# Reshaping a minibinder against a prealbumin-like domain

The target, a prealbumin-like fold domain-containing protein (or one domain of it) from a Bacteroidota bacterium: MKITFQLLAFFLLVAGPACSQKKMHKIKVSCIQPYCGGARPSPEMVADGEKIRAYVEKTVILVSEKGKVDSAKTDKDGNINKKLAIGTYKLFEPWRYYKKTQSGDAIKDFDKECLKTEWKKHFMEVTITKSTLTQKSDSPIILNCSWDAPCLLESIKVQRRPE

The starting minibinder, 89 residues long: MKKLFEEIEKLLEEFKKEFQEDEEIFRQMIKIVQDDDDDDDDEDKIQNIMDLLDYLLDFDPDKPEYREKIEKVLKILEEEMEELEEEEQ

Structure prediction before any mutation:
């Protein structure tokens, strides 16, 4: 009798809905696009390249504190709309998480030790508690010019720079 | 749904072998398909795979055959997602 009741109580406790419930959350993702044209940008072009903008229709990788990997695509307003459970998430650009280059070029054109550092960088950390979302590392994604991609070897930068 | 995931898994395994520079991304998609964990329903799994395929398409392909193959799988998943949304209504 006692063993049977203890097993039932244990069964019920294990079935509790602790952190399994996913709820819809909205996360705003921002970027900047430096001027990438030829020499002599106007002051207006420089200023335009410094404006914070919505990161529109781009894929983001979400990694939970338990190591689960999810993906999401930002909408026309730069928002991720995704069902997420309670927990902390690190958000990555896909090229960082999958150990690529920002420009998509071959790794041989880049400083490998620099890349190893850059691949570990998330652009945002979010914490979800019940119905509250807080951001810890919020900075805009920098959409570098292809000739100034992170870790690109200097000799390659000279070849690609406009002019 | 099980039949769709089996079909997609076969295609993703072929892509993983053919496009080795993106092997890790295809391995993640295959993991999503194979994972029977309770946390993700089928719509979440499909959406996650579609988002990764969209990333691959954003990367300009000097490989038109590669783009065509990715778009084909993406279209299959988009059609399935539309069917799931209609059944919920």
């Amino acid at each position: 009798m006692k063993i049977t009741f203890q097993l039932l109580a244990f069964f019920l406790l294990v079935a509790g809905p602790a952190c399994s419930q996913k709820k819809m959350h909205k996360i705003k993702v921002s970027c900047i696009q430096p001027y990438c044209g030829g020499a002599r940008p106007s002051p207006e072009m420089v200023a335009d390249g410094e404006k914070i903008r919505a990161y529109v229709e781009k894929t983001v990788i979400l990694v939970s504190e338990k190591g689960k990997v999810d993906s999401a695509k930002t909408d026309k307003d730069g928002n991720i709309n995704k069902k997420l459970a309670i927990g902390t998430y690190k958000l990555f650009e896909p090229w960082r998480y999958y150990k690529k280059t920002q420009s998509g070029d071959a790794i041989k054109d880049f400083d490998k030790e620099c890349l190893k550092t850059e691949w570990k960088k998330h652009f945002m950390e979010v914490t979800i508690t019940k119905s509250t979302l807080t951001q810890k590392s919020d900075s805009p994604i920098i959409l570098n010019c292809s000739w100034d991609a992170p870790c690109l070897l200097e000799s390659i930068k000279v070849q690609r720079r406009p002019e | 749904m099980k039949k769709l995931f089996e079909e997609i898994e076969k295609l993703l395994e072929e892509f993983k072998k053919e496009f080795q520079e993106d092997e890790e991304i295809f391995r993640q998609m295959i993991k999503i398909v194979q994972d029977d964990d309770d946390d993700d329903d089928d719509e979440d799994k499909i959406q996650n795979i579609m988002d990764l395929l969209d990333y691959l398409l954003d990367f300009d392909p000097d490989k038109p055959e590669y783009r065509e193959k990715i778009e084909k799988v993406l279209k299959i998943l988009e059609e399935e997602m539309e069917e799931l949304e209609e059944e919920e209504q």

The target's site combines strand residues, including Thr59 and Lys68 through Lys73, with helical Pro94 and Tyr98 and the loop lysines Lys22 and Lys100. The binder meets it with its second and third helices and nearby acidic loops.

All structures and effects here come from computed predictions, not measurements. Each design is built on the current lead, initially the starting sequence, and compared with it.

## Gln28Val + Asp44Glu

The binder's Gln28, in helix 2, rests against the target's Val69, and Asp44, in helix 3, forms a salt bridge with the target's Lys22. Is Gln28Val + Asp44Glu harmful or helpful?

Result: Harmful, by prediction. Val28 touches the target's Val69 and Tyr98, and Glu44 keeps the salt bridge, but the binder's Asp39 loses its backbone hydrogen bond to Lys22. This design alone cannot show which replacement is responsible.

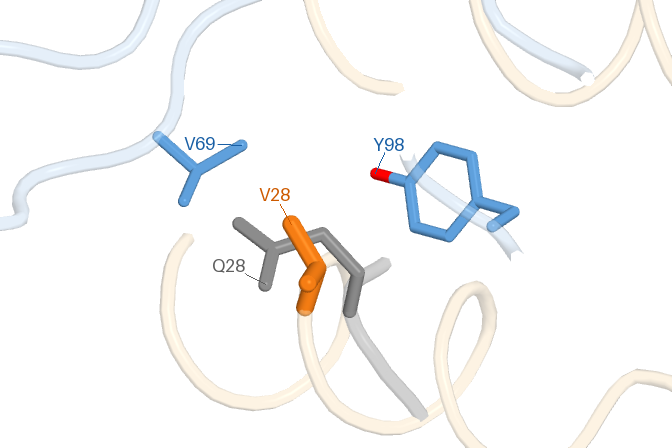
Gln28Val near the target's Val69 and Tyr98, with the old side chain gray, the new one orange and target residues blue. Only one of the repeated predictions is pictured each time, with dashes for its possible hydrogen bonds; some don't hold up in repeat predictions, and the text doesn't count them.

## Asp39Asn + Phe59Asp

The backbone of the binder's loop residue Asp39 hydrogen-bonds to the target's Lys22, while Phe59, in helix 3, lies on the target's Gly104. Does Asp39Asn + Phe59Asp make the binder less effective?

Result: No, it is predicted to be about equally effective. Asn39 only grazes the target's Ala18, and the binder's Glu21 loses its backbone bond to the target's Lys100. Asp59 forms a salt bridge with that lysine, perhaps offsetting the losses.

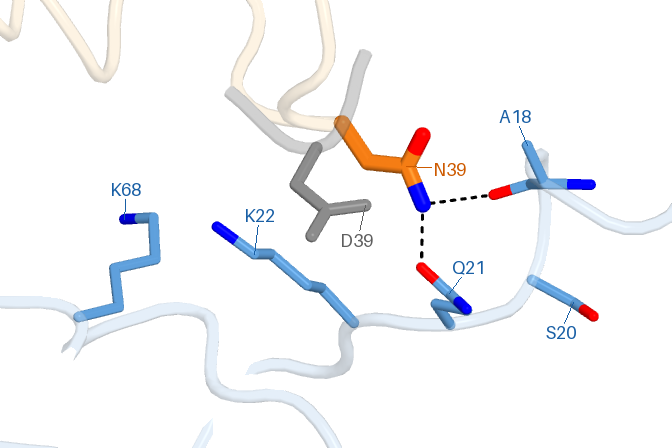
Asp39Asn with the target's Ala18, Lys22 and Lys68.

## Glu21Lys + Asn48His

The binder's Glu21, in a loop, bonds through its backbone to the target's Lys100. Asn48, in helix 3, hydrogen-bonds to the target's Asp70, Ser71 and Lys82. What happens with Glu21Lys + Asn48His?

Result: Predicted binding gets weaker. Lys21 keeps the backbone bond, and His48 bonds to Asp70 and Ser71 but not Lys82. The binder's Asp51 gains a bond to Ser71 as its Leu52 loses contact there. A positive charge near Lys100 or a bulkier ring at 48 could be responsible.

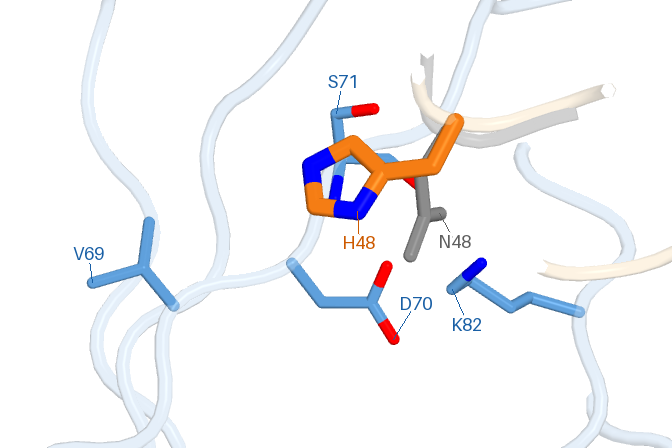
Asn48His with the target's Asp70, Ser71 and Lys82.

## Glu24Lys

The binder's Glu24, in helix 2, leans on the target's Tyr98. How does Glu24Lys compare with the current lead in affinity?

Result: The predictions match closely. Lys24 gives up the tyrosine contact and sits near the like charge of the target's Lys99, which suggests this position contributes little.

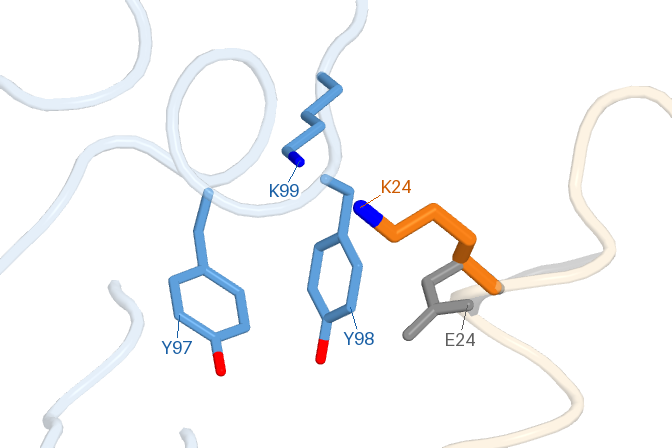
Glu24Lys with the target's Tyr97, Tyr98 and Lys99.

## Ile25Leu

The binder's Ile25, also in helix 2, sits against the target's Tyr98. Is Ile25Leu harmful or helpful?

Result: Neither, according to the prediction. Leu25 keeps the contact, so the aromatic ring seems to accept either nonpolar shape.

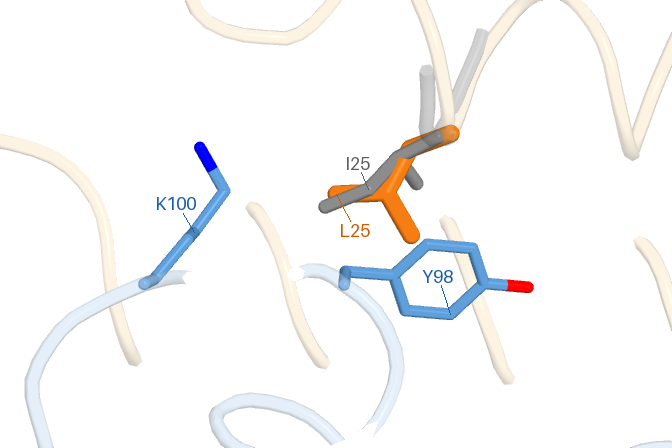
Ile25Leu with the target's Tyr98 and Lys100.

## Glu21Leu

The binder's Glu21 reaches the target's Lys100 through a backbone hydrogen bond. Does Glu21Leu make the binder less effective?

Result: Yes, it is predicted to be far less effective. Leu21 makes no stable contact, the binder's Asp39 loses its bond to the target's Lys22, and the binder's Phe59 now touches Lys100. These changes do not explain so large a drop, since Asp39Asn + Phe59Asp loses the same bonds harmlessly. The acidic side chain may matter near this lysine-rich surface.

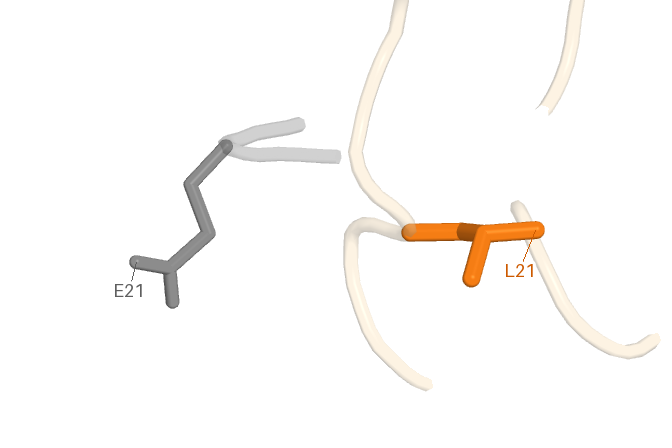
Glu21Leu, with the old binder laid onto the new pose and no target residue close enough to draw.

## Asp39Glu

The binder's Asp39 has a backbone hydrogen bond to the target's Lys22. What happens with Asp39Glu?

Result: Predicted binding is roughly unchanged. Glu39 only brushes the target's Lys22 and Lys68, so the backbone bond appears dispensable.

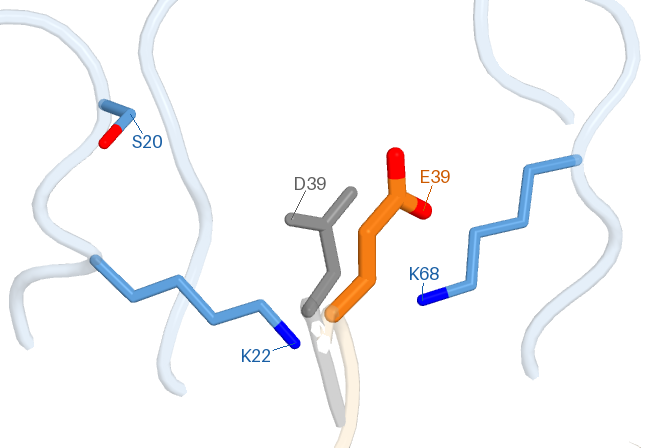
Asp39Glu with the target's Ser20, Lys22 and Lys68.

## Glu24Gly + Asp44Gln

The binder's Glu24 touches the target's Tyr98, and its Asp44 pairs with the target's Lys22. How does Glu24Gly + Asp44Gln compare with the current lead?

Result: Its predicted affinity falls short. Gly24 hardly reaches Tyr98, and neutral Gln44 loses the salt bridge and just skims the target's Lys82, although the binder's Asp39 now rests on Lys22. The missing charge may be the cause, or glycine may loosen helix 2.

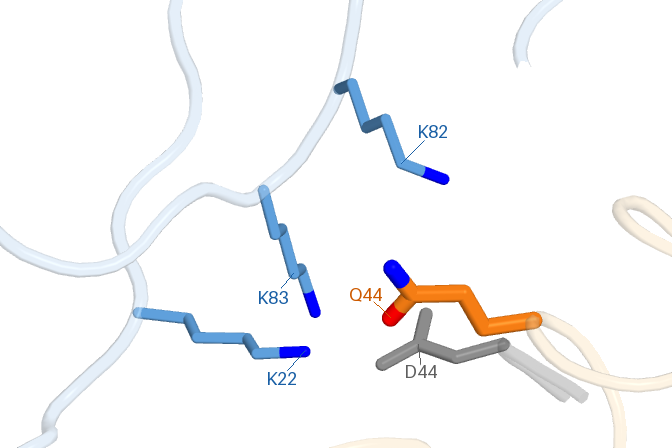
Asp44Gln with the target's Lys22, Lys82 and Lys83.

## Asp44Glu

The binder's Asp44 forms a salt bridge from helix 3 to the target's Lys22. Is Asp44Glu on its own harmful or helpful?

Result: Helpful, by prediction, and this design becomes the current lead. Glu44 keeps the bridge, while the binder's Asp39 trades its bond to Lys22 for a salt bridge with the target's Lys68. The longer acid may let the neighboring loop settle more favorably. This also points to Gln28Val as the liability in the earlier pairing.

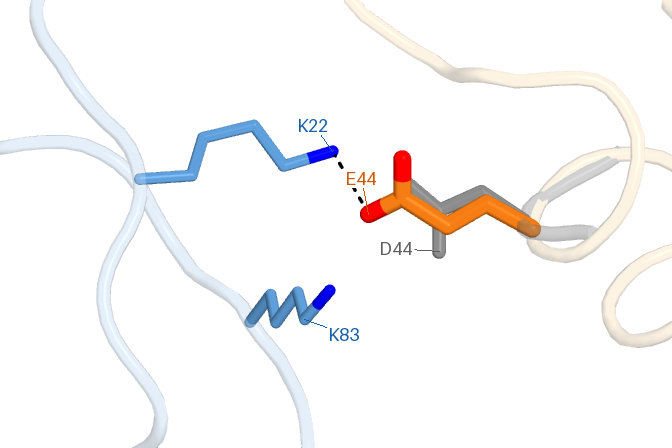
Asp44Glu with the target's Lys22 and Lys83.

## Leu52Tyr + Asp58Asn

In the binder's helix 3, Leu52 nestles against the target's Ser71 and Tyr98, while Asp58 scarcely touches the target's Lys58. Does Leu52Tyr + Asp58Asn make the binder less effective?

Result: Yes, far less effective in the prediction. Tyr52 keeps leucine's partners, reaches the target's Ile61 and hydrogen-bonds to Tyr98, while Asn58 has no lasting contact. The binder's Asn48 shifts its bonding from the target's Lys82 toward Ser71. Crowding by the ring or the lost negative charge could be to blame, but added contacts clearly do not guarantee a better design.

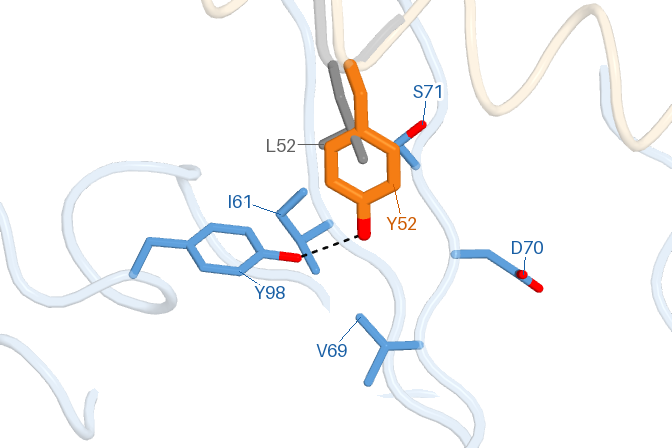
Leu52Tyr with the target's Ile61, Ser71 and Tyr98.

## Tyr55Ile

The binder's Tyr55, in helix 3, lies across the target's Thr59 and Pro94. What happens with Tyr55Ile?

Result: Predicted binding gets much weaker. Ile55 touches the same residues, and the binder's Phe59 now meets the target's Pro94 and Trp95. However, the binder's Asp51 loses its hold on the target's Thr59 and Ala72, and Asp39 loses its bridge to the target's Lys68. A flat ring, well suited to stacking on proline, probably seats the helix better than a branched side chain.

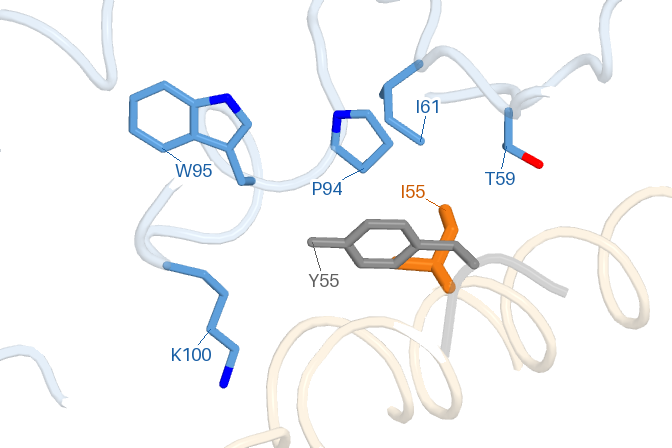
Tyr55Ile with the target's Thr59, Pro94 and Trp95.

## Asp40Tyr + Phe59Tyr

The binder's loop residue Asp40 pairs with the target's Lys22 and Lys68 but sits near the like charge of the target's Asp70. The binder's Phe59 rests on the target's Gly104. How does Asp40Tyr + Phe59Tyr compare with the current lead?

Result: It is predicted to outperform it and becomes the current lead, retaining Glu44. Tyr40 lies against Lys68 and Asp70 and hydrogen-bonds to the latter, plausibly turning repulsion into attraction. Tyr59 touches the target's Lys100 and Gly104, and its hydroxyl can now bond to the backbone of the target's Thr101.

The binder's Asp41 also gains a salt bridge with the target's Lys83. These gains seem to outweigh the bonds lost from the binder's Glu21 to Lys100 and from its Asn48 to the target's Asp70 and Lys82. Neither tyrosine can be credited alone.

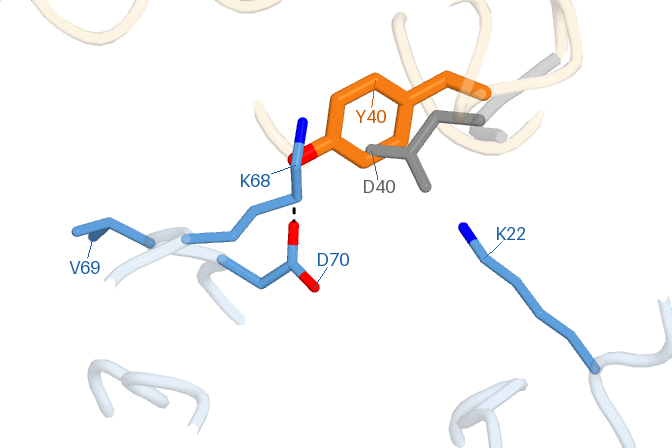
Asp40Tyr with the target's Lys22, Lys68 and Asp70.

## Ile25Val + Gln28His

The binder's Ile25 touches the target's Tyr98, and its Gln28 now both rests on the target's Val69 and bonds to that residue's backbone. Is Ile25Val + Gln28His harmful or helpful?

Result: Neither, going by the prediction. These contacts survive, and His28 adds a hydrogen bond to Tyr98 amid small gains and losses elsewhere. Histidine, unlike valine at 28, retains a polar group, which may be why it is tolerated.

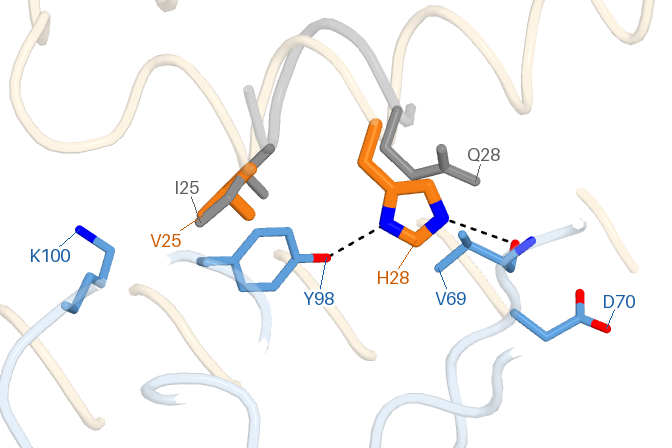
Gln28His and Ile25Val with the target's Val69 and Tyr98.

## Tyr55Val

In the current lead, Tyr55 contacts the target's Thr59, Pro94 and Lys100. Does Tyr55Val make the binder less effective?

Result: Yes, predicted binding is weaker. Val55 keeps Thr59 and Pro94 but misses Lys100. The binder's Tyr59 loses its bond to the target's Thr101, and its Asp51 leaves the target's Ser71. As with isoleucine, removing the ring seems to unsettle neighbors along the helix.

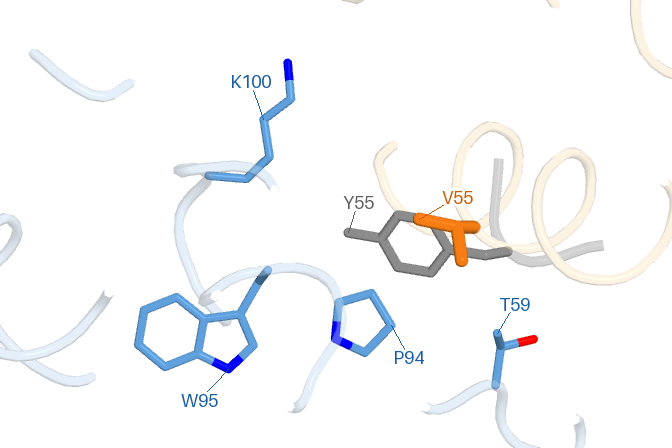
Tyr55Val with the target's Thr59, Pro94 and Lys100.

## Ile70Leu

The binder's Ile70, in helix 4, has no persistent contact with the target. What happens with Ile70Leu?

Result: Very little happens to predicted binding. Leu70 also stays clear of the target, as expected for a conservative replacement outside the interface.

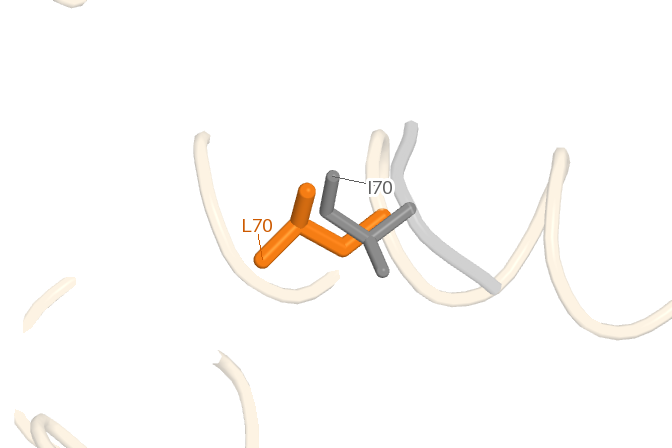
Ile70Leu, with no target residue close enough to draw.

## Glu24Lys

The binder's Glu24 still leans on the target's Tyr98. How does Glu24Lys compare now that the current lead carries Tyr40, Glu44 and Tyr59?

Result: The predicted affinities are again close. This time Lys24 touches the target's Tyr97 and Tyr98 and bonds to the backbone of Tyr97. The position appears to tolerate either charge.

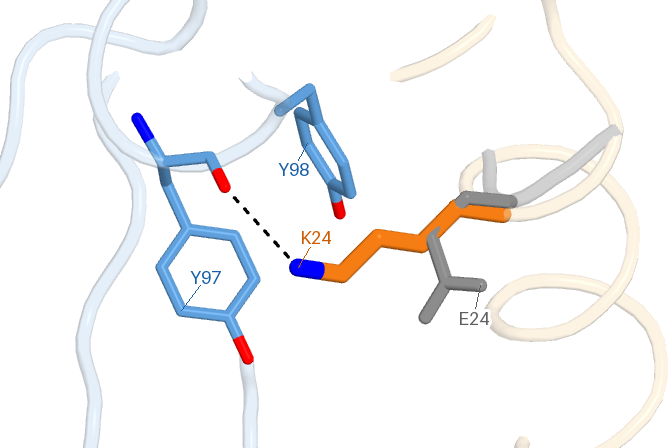
Glu24Lys with the target's Tyr97 and Tyr98.

## Glu44Val + Tyr55Asp

The binder's Glu44 lies against the target's Lys22 in a salt bridge, and its Tyr55 covers the target's Thr59, Pro94 and Lys100. Is Glu44Val + Tyr55Asp harmful or helpful?

Result: Very harmful, by prediction. The binder cannot be placed reliably on the target, so no new contacts can be described. Losing the acid and the ring together probably removes support at both ends of helix 3, though their shares are unknown.

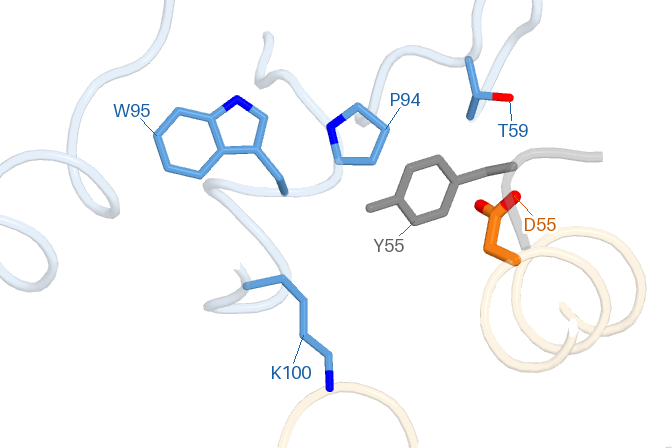
Tyr55Asp with the target's Thr59, Pro94, Trp95 and Lys100.

## What does this target want from a binder?

The best design carries Asp40Tyr + Asp44Glu + Phe59Tyr. It is predicted to bind far better than the starting design, with a confidently modelled interface.

Its sequence: MKKLFEEIEKLLEEFKKEFQEDEEIFRQMIKIVQDDDDDYDDEEKIQNIMDLLDYLLDYDPDKPEYREKIEKVLKILEEEMEELEEEEQ

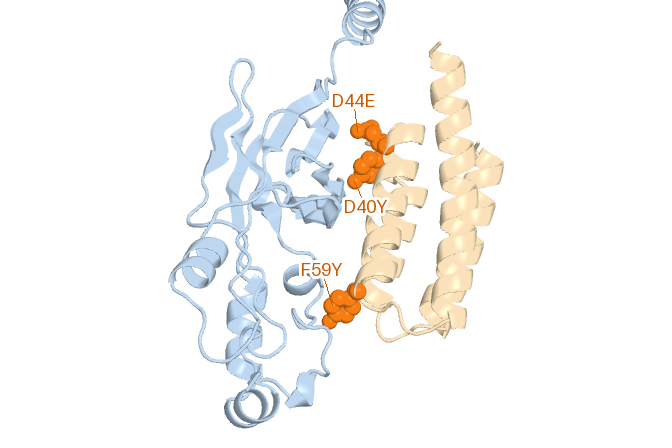
The whole final complex, with the target pale blue, the binder pale orange and side chains that differ from the start as orange spheres.

The predictions favor an interface carried by the binder's helix 3. Position 55 is best kept as tyrosine over the target's Thr59 and Pro94, and position 44 as an acid facing the target's Lys22, preferably glutamate. Tyrosines at 40 and 59 are favored as a pair, laying rings along the target's lysines and hydrogen-bonding to its Asp70 and Thr101. The binder's Asn48, Asp51 and Leu52 cover the strand around the target's Ser71.

Around this core, the binder's Asp22, Asp37, Asp39, Asp41 and Asp54 pair with target lysines, although position 39 tolerates change. In helix 2, the predictions accept isoleucine, leucine or valine at 25, either charge at 24, and a polar glutamine or histidine at 28.

They disfavor smaller, nonaromatic side chains at 55, leucine at 21 and probably valine at 28. Lys21, His48, Gly24, Tyr52, Asn58 and neutral residues at 44 also call for caution, though each appears only alongside another replacement in a design predicted to bind more weakly.